# Side-chain recognition between a minibinder and a DUF5615 domain

A tryptophan on a strand near the C-terminus marked the binding site on the target, a DUF5615 domain-containing protein from Actinomycetota.

Target sequence: MKALLDEQLSPQIAVLLREAGHDVIAVADRDDLVGCSDRTILEAAAGEGRAVVTNNIKDFRPLAAEWLSQGRTHSGLILLPSTRTRTRAAITVLTAAIEAVLRAHPEGIAGSERWIGPLPGT

Starting minibinder, 64 residues: SLSEEQKEVLAEALTHLTIFEREVKEGIIKNPETIESIKEFVTSVKEQFDNERLDELYNFFISL

Co-folded model of the target and the binder:
Amino acid sequence: MKALLDEQLSPQIAVLLREAGHDVIAVADRDDLVGCSDRTILEAAAGEGRAVVTNNIKDFRPLAAEWLSQGRTHSGLILLPSTRTRTRAAITVLTAAIEAVLRAHPEGIAGSERWIGPLPGT
Amino acid sequence: SLSEEQKEVLAEALTHLTIFEREVKEGIIKNPETIESIKEFVTSVKEQFDNERLDELYNFFISL
Repeated sequence: MKALLDEQLSPQIAVLLREAGHDVIAVADRDDLVGCSDRTILEAAAGEGRAVVTNNIKDFRPLAAEWLSQGRTHSGLILLPSTRTRTRAAITVLTAAIEAVLRAHPEGIAGSERWIGPLPGT
Repeated sequence: SLSEEQKEVLAEALTHLTIFEREVKEGIIKNPETIESIKEFVTSVKEQFDNERLDELYNFFISL
């Protein structure tokens, strides 16, 4: 499946996932998307068949729910707890967790939310 | 005893799980794939923490 990393996530995660053979792009590396609203990001991701990977659960979940209530389908959300998503120590562990979702769902997760549990301590 | 970081992780998880419980009961969350993911999430949290409210949430979701 394809994914789009929200702007707050390290673009190094996308680099590592692409090196592992996954079609993953970071908003931080998309000049057309940097600084855009979460609604614009969700629309762009859906138009490209990409699940949105984000720790901004409070903004993206209501947008996705609004879409579904209107009979629209997004390409999925991969949701990360905000407490542990911003440290450099988390990049390797977070990359592995996202990769597990990508591998488990080669057909995608359209209309669904996949939740990544608390990351193990080191 | 839990570190301050561990307390914050648990509190965040309980907040999300409480919202999910309400949304499932209200029929807002219906997608079986989303429900499966929540079951996996609560199981992961329960592996790391021992908490009475967490136990109640776990039992609710696993029964779905």

The structures and binding effects described here were all predicted by computation, not measured.

In the starting complex, H16 and F20 from the binder's first helix and F41 from its second gathered around this tryptophan, target W115. Binder V9 and V45 rested against target P118, while binder E23 and E40 formed salt bridges with target R61 and R114, respectively. Each candidate was made from the best binder so far, called the template, and compared with it.

1. Replacing I with Q at position 29 was predicted to strengthen binding greatly. This loop residue had only grazed target R61, and the glutamine grazed both R61 and E113. Elsewhere, binder I38 gained contact with target W115. A polar amide may suit those charged neighbours better than a hydrocarbon, although such light contacts hardly explain the size of the gain. The candidate became the template.

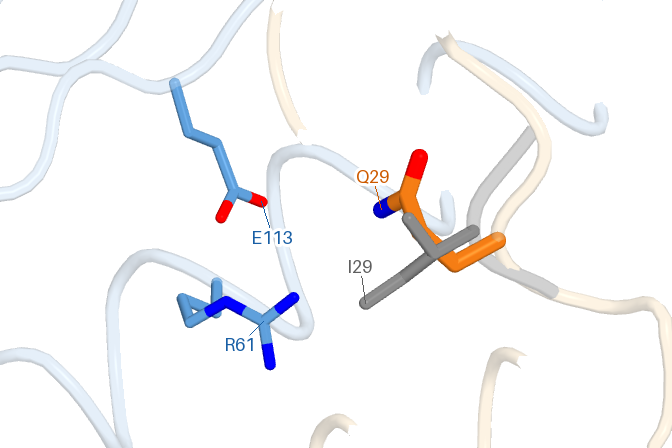
I to Q at position 29 beside target R61 and E113, with the old side chain gray, the new one orange and target residues blue. Each close-up shows one of several predicted models, with close polar atoms joined by dashes; the text counts only contacts that most of the models share.

2. With D to E at position 55, predicted affinity was essentially unchanged. Neither acid made a lasting contact with the target from this site on the third helix, so the extra methylene apparently had nothing to reach. The template kept D55.

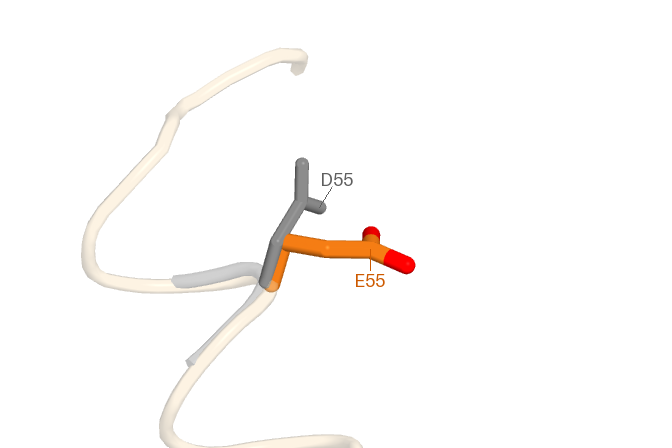
D to E at position 55, with no target residue near enough to draw.

3. Together, N to I at position 31 and S to K at position 37 were predicted to destabilize the complex severely. Binder N31, in the loop, had hydrogen-bonded to target S112 and the G111 backbone. Binder S37, on the second helix, had lain against target R114 and bonded to the W115 backbone. The candidate could not be placed reliably. Loss of the amide, crowding by the long lysine, or both may have been responsible.

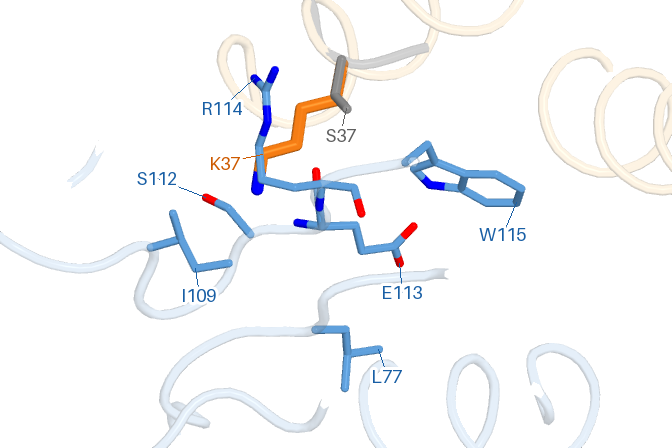
S to K at position 37, overlaid on the earlier pose, near target S112, E113, R114 and W115.

4. Predicted affinity fell sharply with E to D at position 23. The shorter acid on the first helix still formed a salt bridge with target R61, but binder I38 lost contact with target W115. Preserving the ion pair with less reach may have shifted the binder, which would make length as important here as charge.

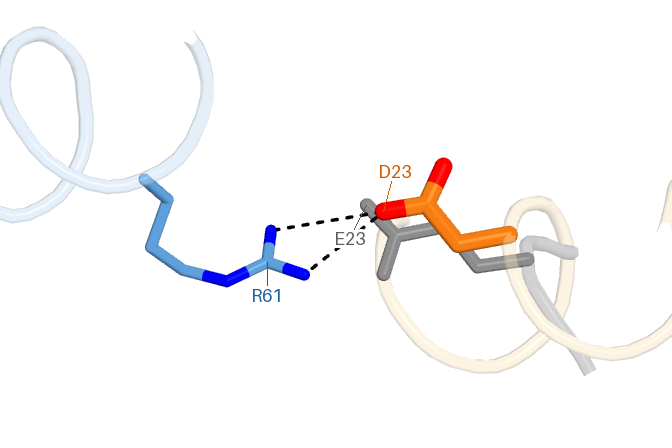
E to D at position 23, with target R61.

5. The candidate carrying I to V at position 19 and Q to R at position 29 underperformed the template in silico by a wide margin. Both original residues had brushed target R61, and no dependable pose emerged after the change. Arginine could have been repelled by R61, but its effect could not be separated from that of the smaller valine on the first helix.

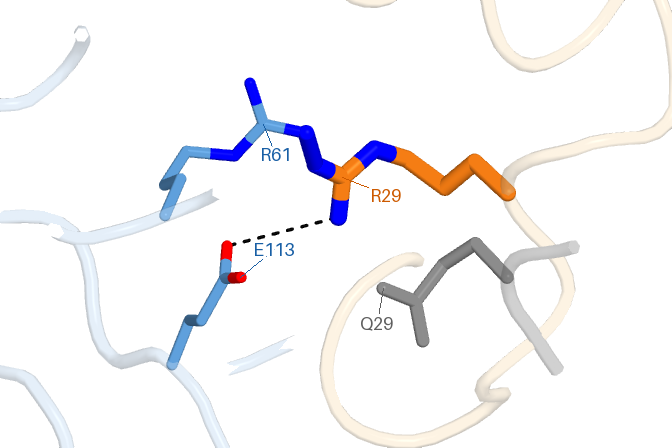
Q to R at position 29, with target R61 and E113.

6. Combining T to E at position 15 with E to N at position 33 was predicted to stabilize the complex. On the first helix, T15 had lacked a steady partner, whereas the longer, negatively charged E15 formed a salt bridge with target K58. On the second, E33 had hydrogen-bonded to target S112; N33 instead rested against it and bonded to target R114, partly through its own backbone. Binder N31 also settled against S112. Either replacement could have supplied the gain, and both passed into the template.

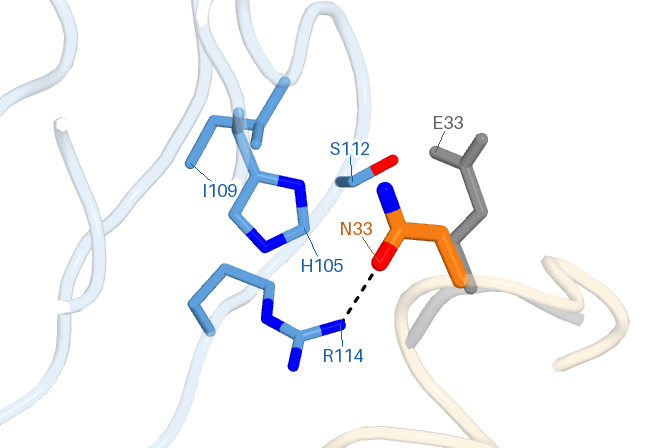
E to N at position 33 among target H105, I109, S112 and R114.

7. Predicted affinity rose with F to L at position 20. In the template, this first-helix phenylalanine had leaned on target R61, whereas leucine lay against target W115. The smaller branched side chain may have fitted the indole better, enough to outweigh the contacts lost by binder V9, I38 and F41 with target S82, W115 and P81, respectively. L20 was carried forward.

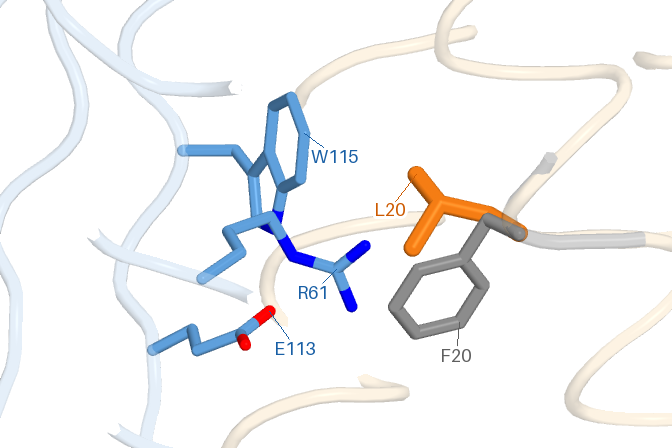
F to L at position 20, with target R61, E113 and W115.

8. Changing V to I at position 9 left predicted binding about the same. This first-helix residue kept its contact with target P118 and extended to target R84. The added nonpolar surface brought no evident benefit, and the template retained valine.

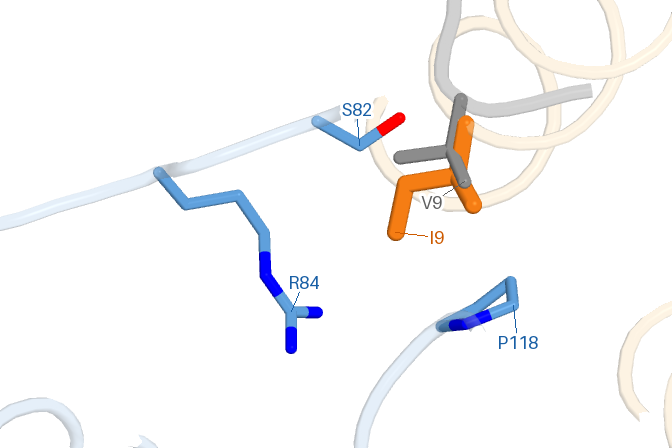
V to I at position 9 near target S82, R84 and P118.

9. V to A at position 9 performed on a par with the template in silico. Alanine scarcely reached target P118, and binder E5 lost its salt bridge with target R84. Binder F49 came into contact with the proline, perhaps compensating for the missing methyl groups. The replacement was not adopted.

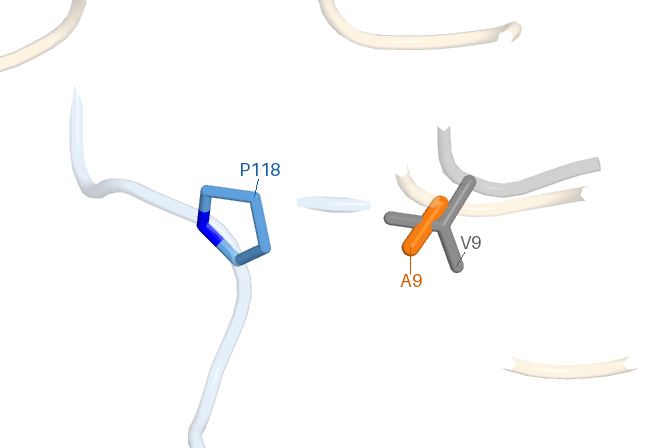
V to A at position 9, with target P118.

10. L to P at position 20, paired with Q to I at position 29, was predicted to weaken binding greatly. Leucine had covered part of target W115, and glutamine had skimmed target R61 and E113; the candidate had no trustworthy pose. Proline lacks a backbone amide hydrogen and may have disrupted the first helix. It could not take all the blame, since the other replacement undid the favorable change of candidate 1.

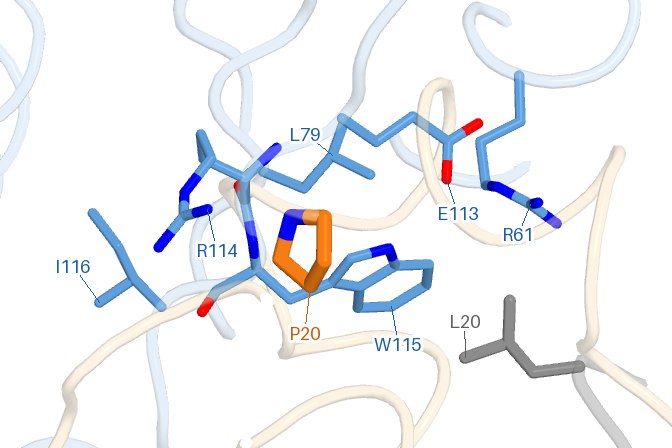
L to P at position 20, overlaid on the earlier pose, near target R61, E113 and W115.

11. Predicted affinity held steady with E to Q at position 5 and Q to D at position 48. Binder E5 had formed a salt bridge with target R84, and binder Q48 a hydrogen bond with the target P118 backbone. Their successors only brushed target T122 and P118, respectively. These outlying polar interactions seemed dispensable, possibly because water competes for them. The template was unchanged.

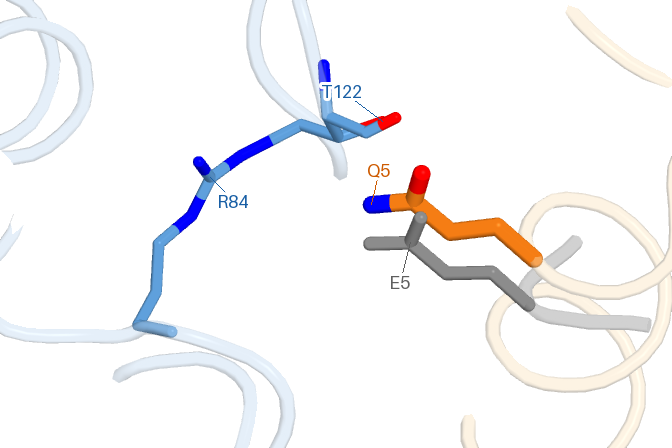
E to Q at position 5, with target R84 and T122.

12. The pairing of V to A at position 45 and Q to Y at position 48 underperformed in silico. On the second helix, alanine still touched target P118, but tyrosine gave up the hydrogen bond to that residue's backbone and lay against target P120. The first helix changed partners too: binder V9 left P118 for target P81 and S82, and binder E5 bonded to target T83. Binder E12 and E15 lost their links to target S82 and K58. The cost may have come from this wider rearrangement.

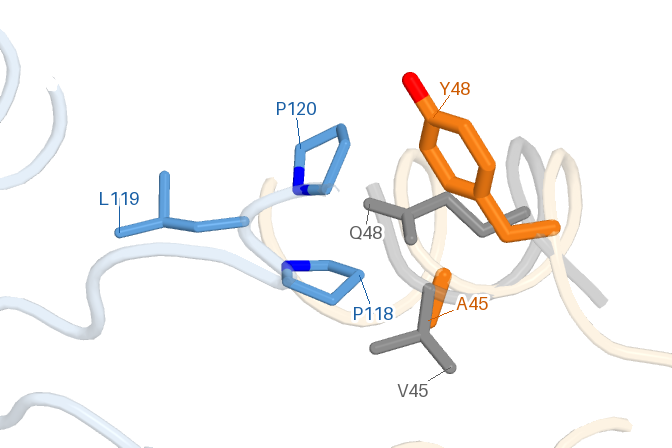
Q to Y at position 48 and V to A at position 45, with target P118, L119 and P120.

13. Changing N back to E at position 33 made little difference to predicted binding. The glutamate lost asparagine's hydrogen bonds to target R114 and merely skirted S112, E113 and R114, while binder N31 lost its bond to S112. This suggested that E15 had supplied most of the gain in candidate 6, although position 20 had changed since then. The template kept N33.

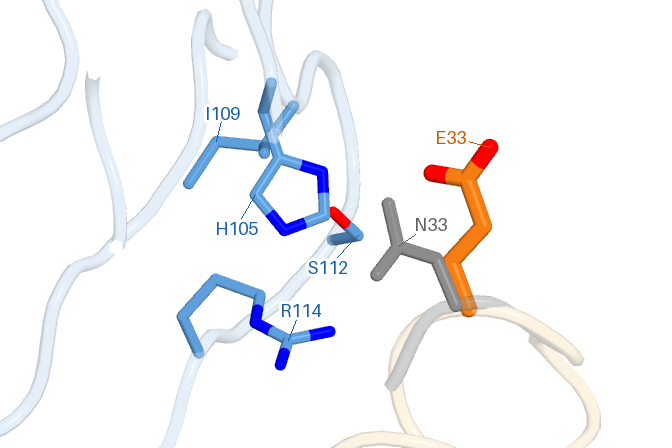
N to E at position 33 among target H105, I109, S112 and R114.

14. F to N at position 41 was predicted to destabilize the complex markedly. From the second helix, the phenyl ring had spread across target W115, I116 and G117. Asparagine still touched W115 and hydrogen-bonded to the backbone of W115 and G117, but binder L20 lost its hold on the tryptophan. Neither the new bonds nor fresh packing by binder E12 and A13 made up the difference. Broad nonpolar coverage apparently mattered more here than hydrogen bonding.

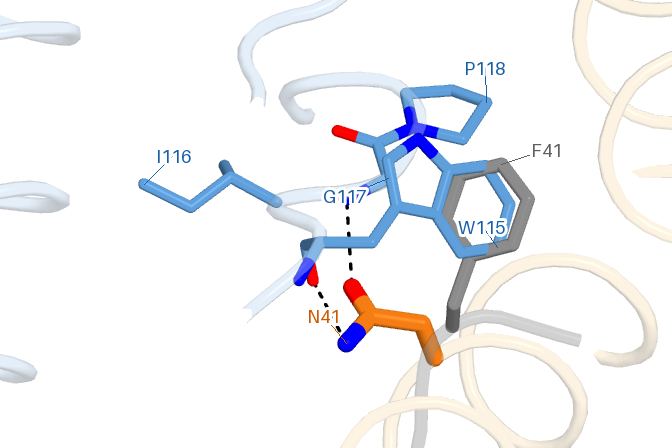
F to N at position 41, with target W115, I116, G117 and P118.

15. Predicted affinity fell when H to K at position 16 accompanied F to V at position 41. Lysine preserved histidine's contacts with target I57 and W115, while valine reached target W115 and G117 but no longer I116. Binder V9 and E12 gained contacts around target T83, and binder E15 lost its salt bridge with target K58. Reduced coverage by valine, or a new positive charge near that bridge, could account for the decline.

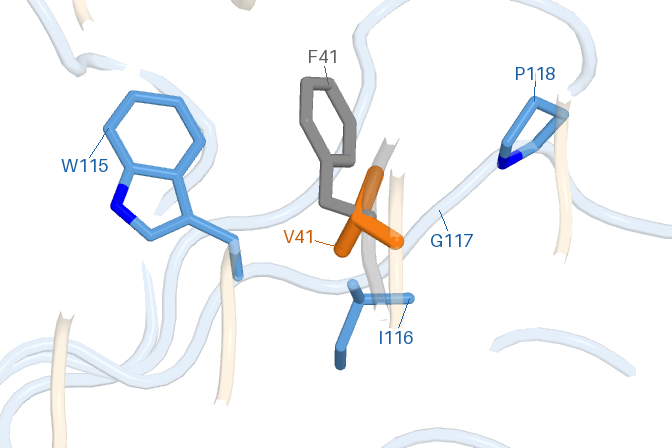
F to V at position 41, with target W115, I116, G117 and P118.

16. S to G at position 37 and F to K at position 41 were together predicted to weaken binding drastically. Serine had bonded to the target W115 backbone and phenylalanine had covered W115 through G117; without them, no reliable complex was found. Glycine removes the hydroxyl and tends to loosen helices, while lysine puts a charge in place of a nonpolar ring. Either could have been damaging.

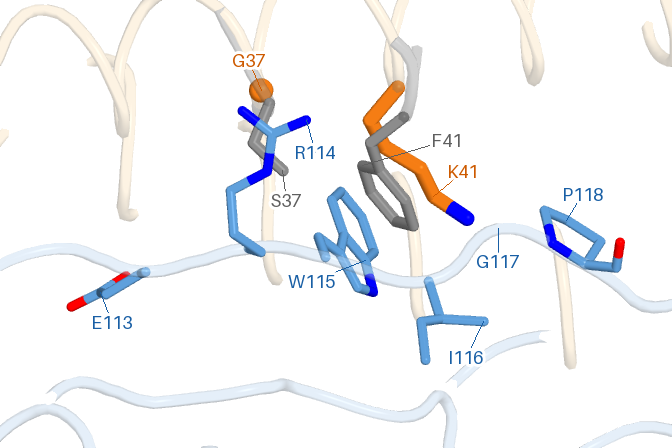
F to K at position 41 and S to G at position 37, overlaid on the earlier pose, along target E113 to P118.

17. A candidate with V to W at position 9 and N to L at position 33 roughly matched the template in silico. The large indole extended beyond target P118 to P81, S82 and G117 and bonded to the P81 backbone, whereas leucine lost asparagine's bonds to target R114. Binder F41 and F49 gained packing, but binder V45 and Q48 let go of target P118, and binder N31 lost a hydrogen bond. Gains and losses may have cancelled, and neither replacement was kept.

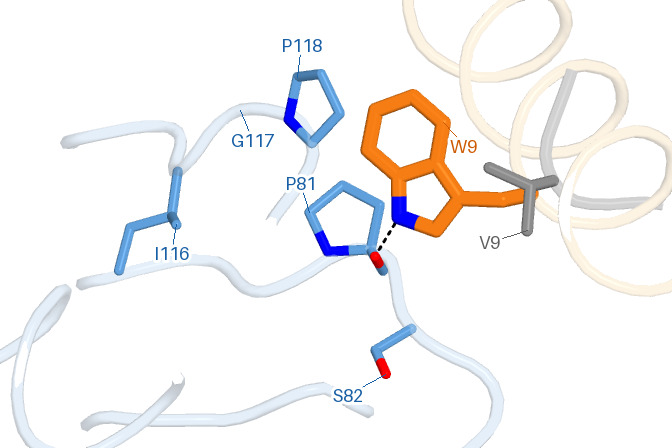
V to W at position 9 near target P81, S82, G117 and P118.

18. Predicted affinity hardly moved with V to Y at position 9. Tyrosine kept the contact with target P118 and added P81 and S82. Binder F41 also reached P81, while binder Q48 lost its bond to the P118 backbone. As with isoleucine, extra contact from this position brought no clear advantage, and the template stood.

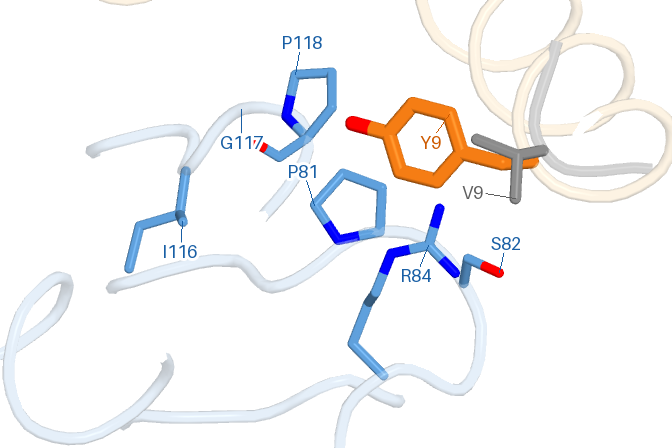
V to Y at position 9 near target P81, S82, R84 and P118.

The best design overall was candidate 7, which combined T to E at position 15, F to L at position 20, I to Q at position 29 and E to N at position 33. It far outperformed the starting binder in silico, and its interface was predicted with confidence.

Final sequence: SLSEEQKEVLAEALEHLTILEREVKEGIQKNPNTIESIKEFVTSVKEQFDNERLDELYNFFISL

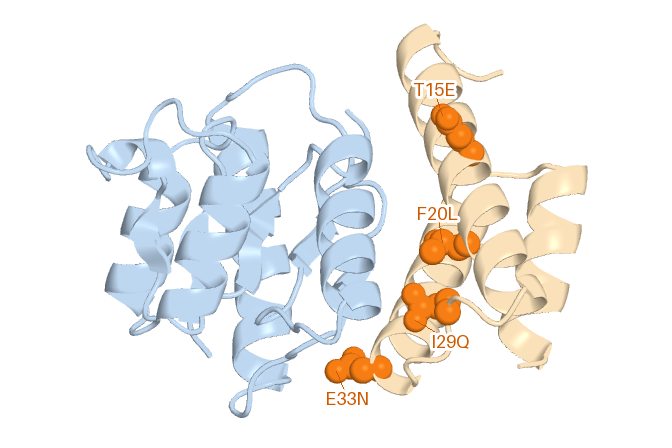
The whole final complex, with the target pale blue, the binder pale orange and side chains that differ from the start as orange spheres.

The predictions favored a binder that enclosed target W115 with H16, L20 and F41. Leucine suited position 20 better than phenylalanine, while position 41 appeared to need a broad nonpolar side chain: every candidate lacking its ring lost predicted affinity, although only asparagine was tested alone. Around this core, the favored binder offered glutamate at position 23 to target R61, probably benefited from glutamate at position 15 opposite target K58, and carried glutamine rather than isoleucine at position 29. Its small polar residues N31, T34 and S37 hydrogen-bonded along the target backbone from G111 to W115, though their individual contributions, like that of H16, were not isolated.

Binder position 9 accepted side chains from alanine to large aromatics, and positions 5, 33 and 55 tolerated the replacements tried. The predictions argued against shortening the acid at position 23 or making position 41 small and polar. On the less certain evidence of paired replacements, they also disfavored proline at position 20, arginine at 29, isoleucine at 31, lysine or glycine at 37, and alanine at 45 combined with tyrosine at 48.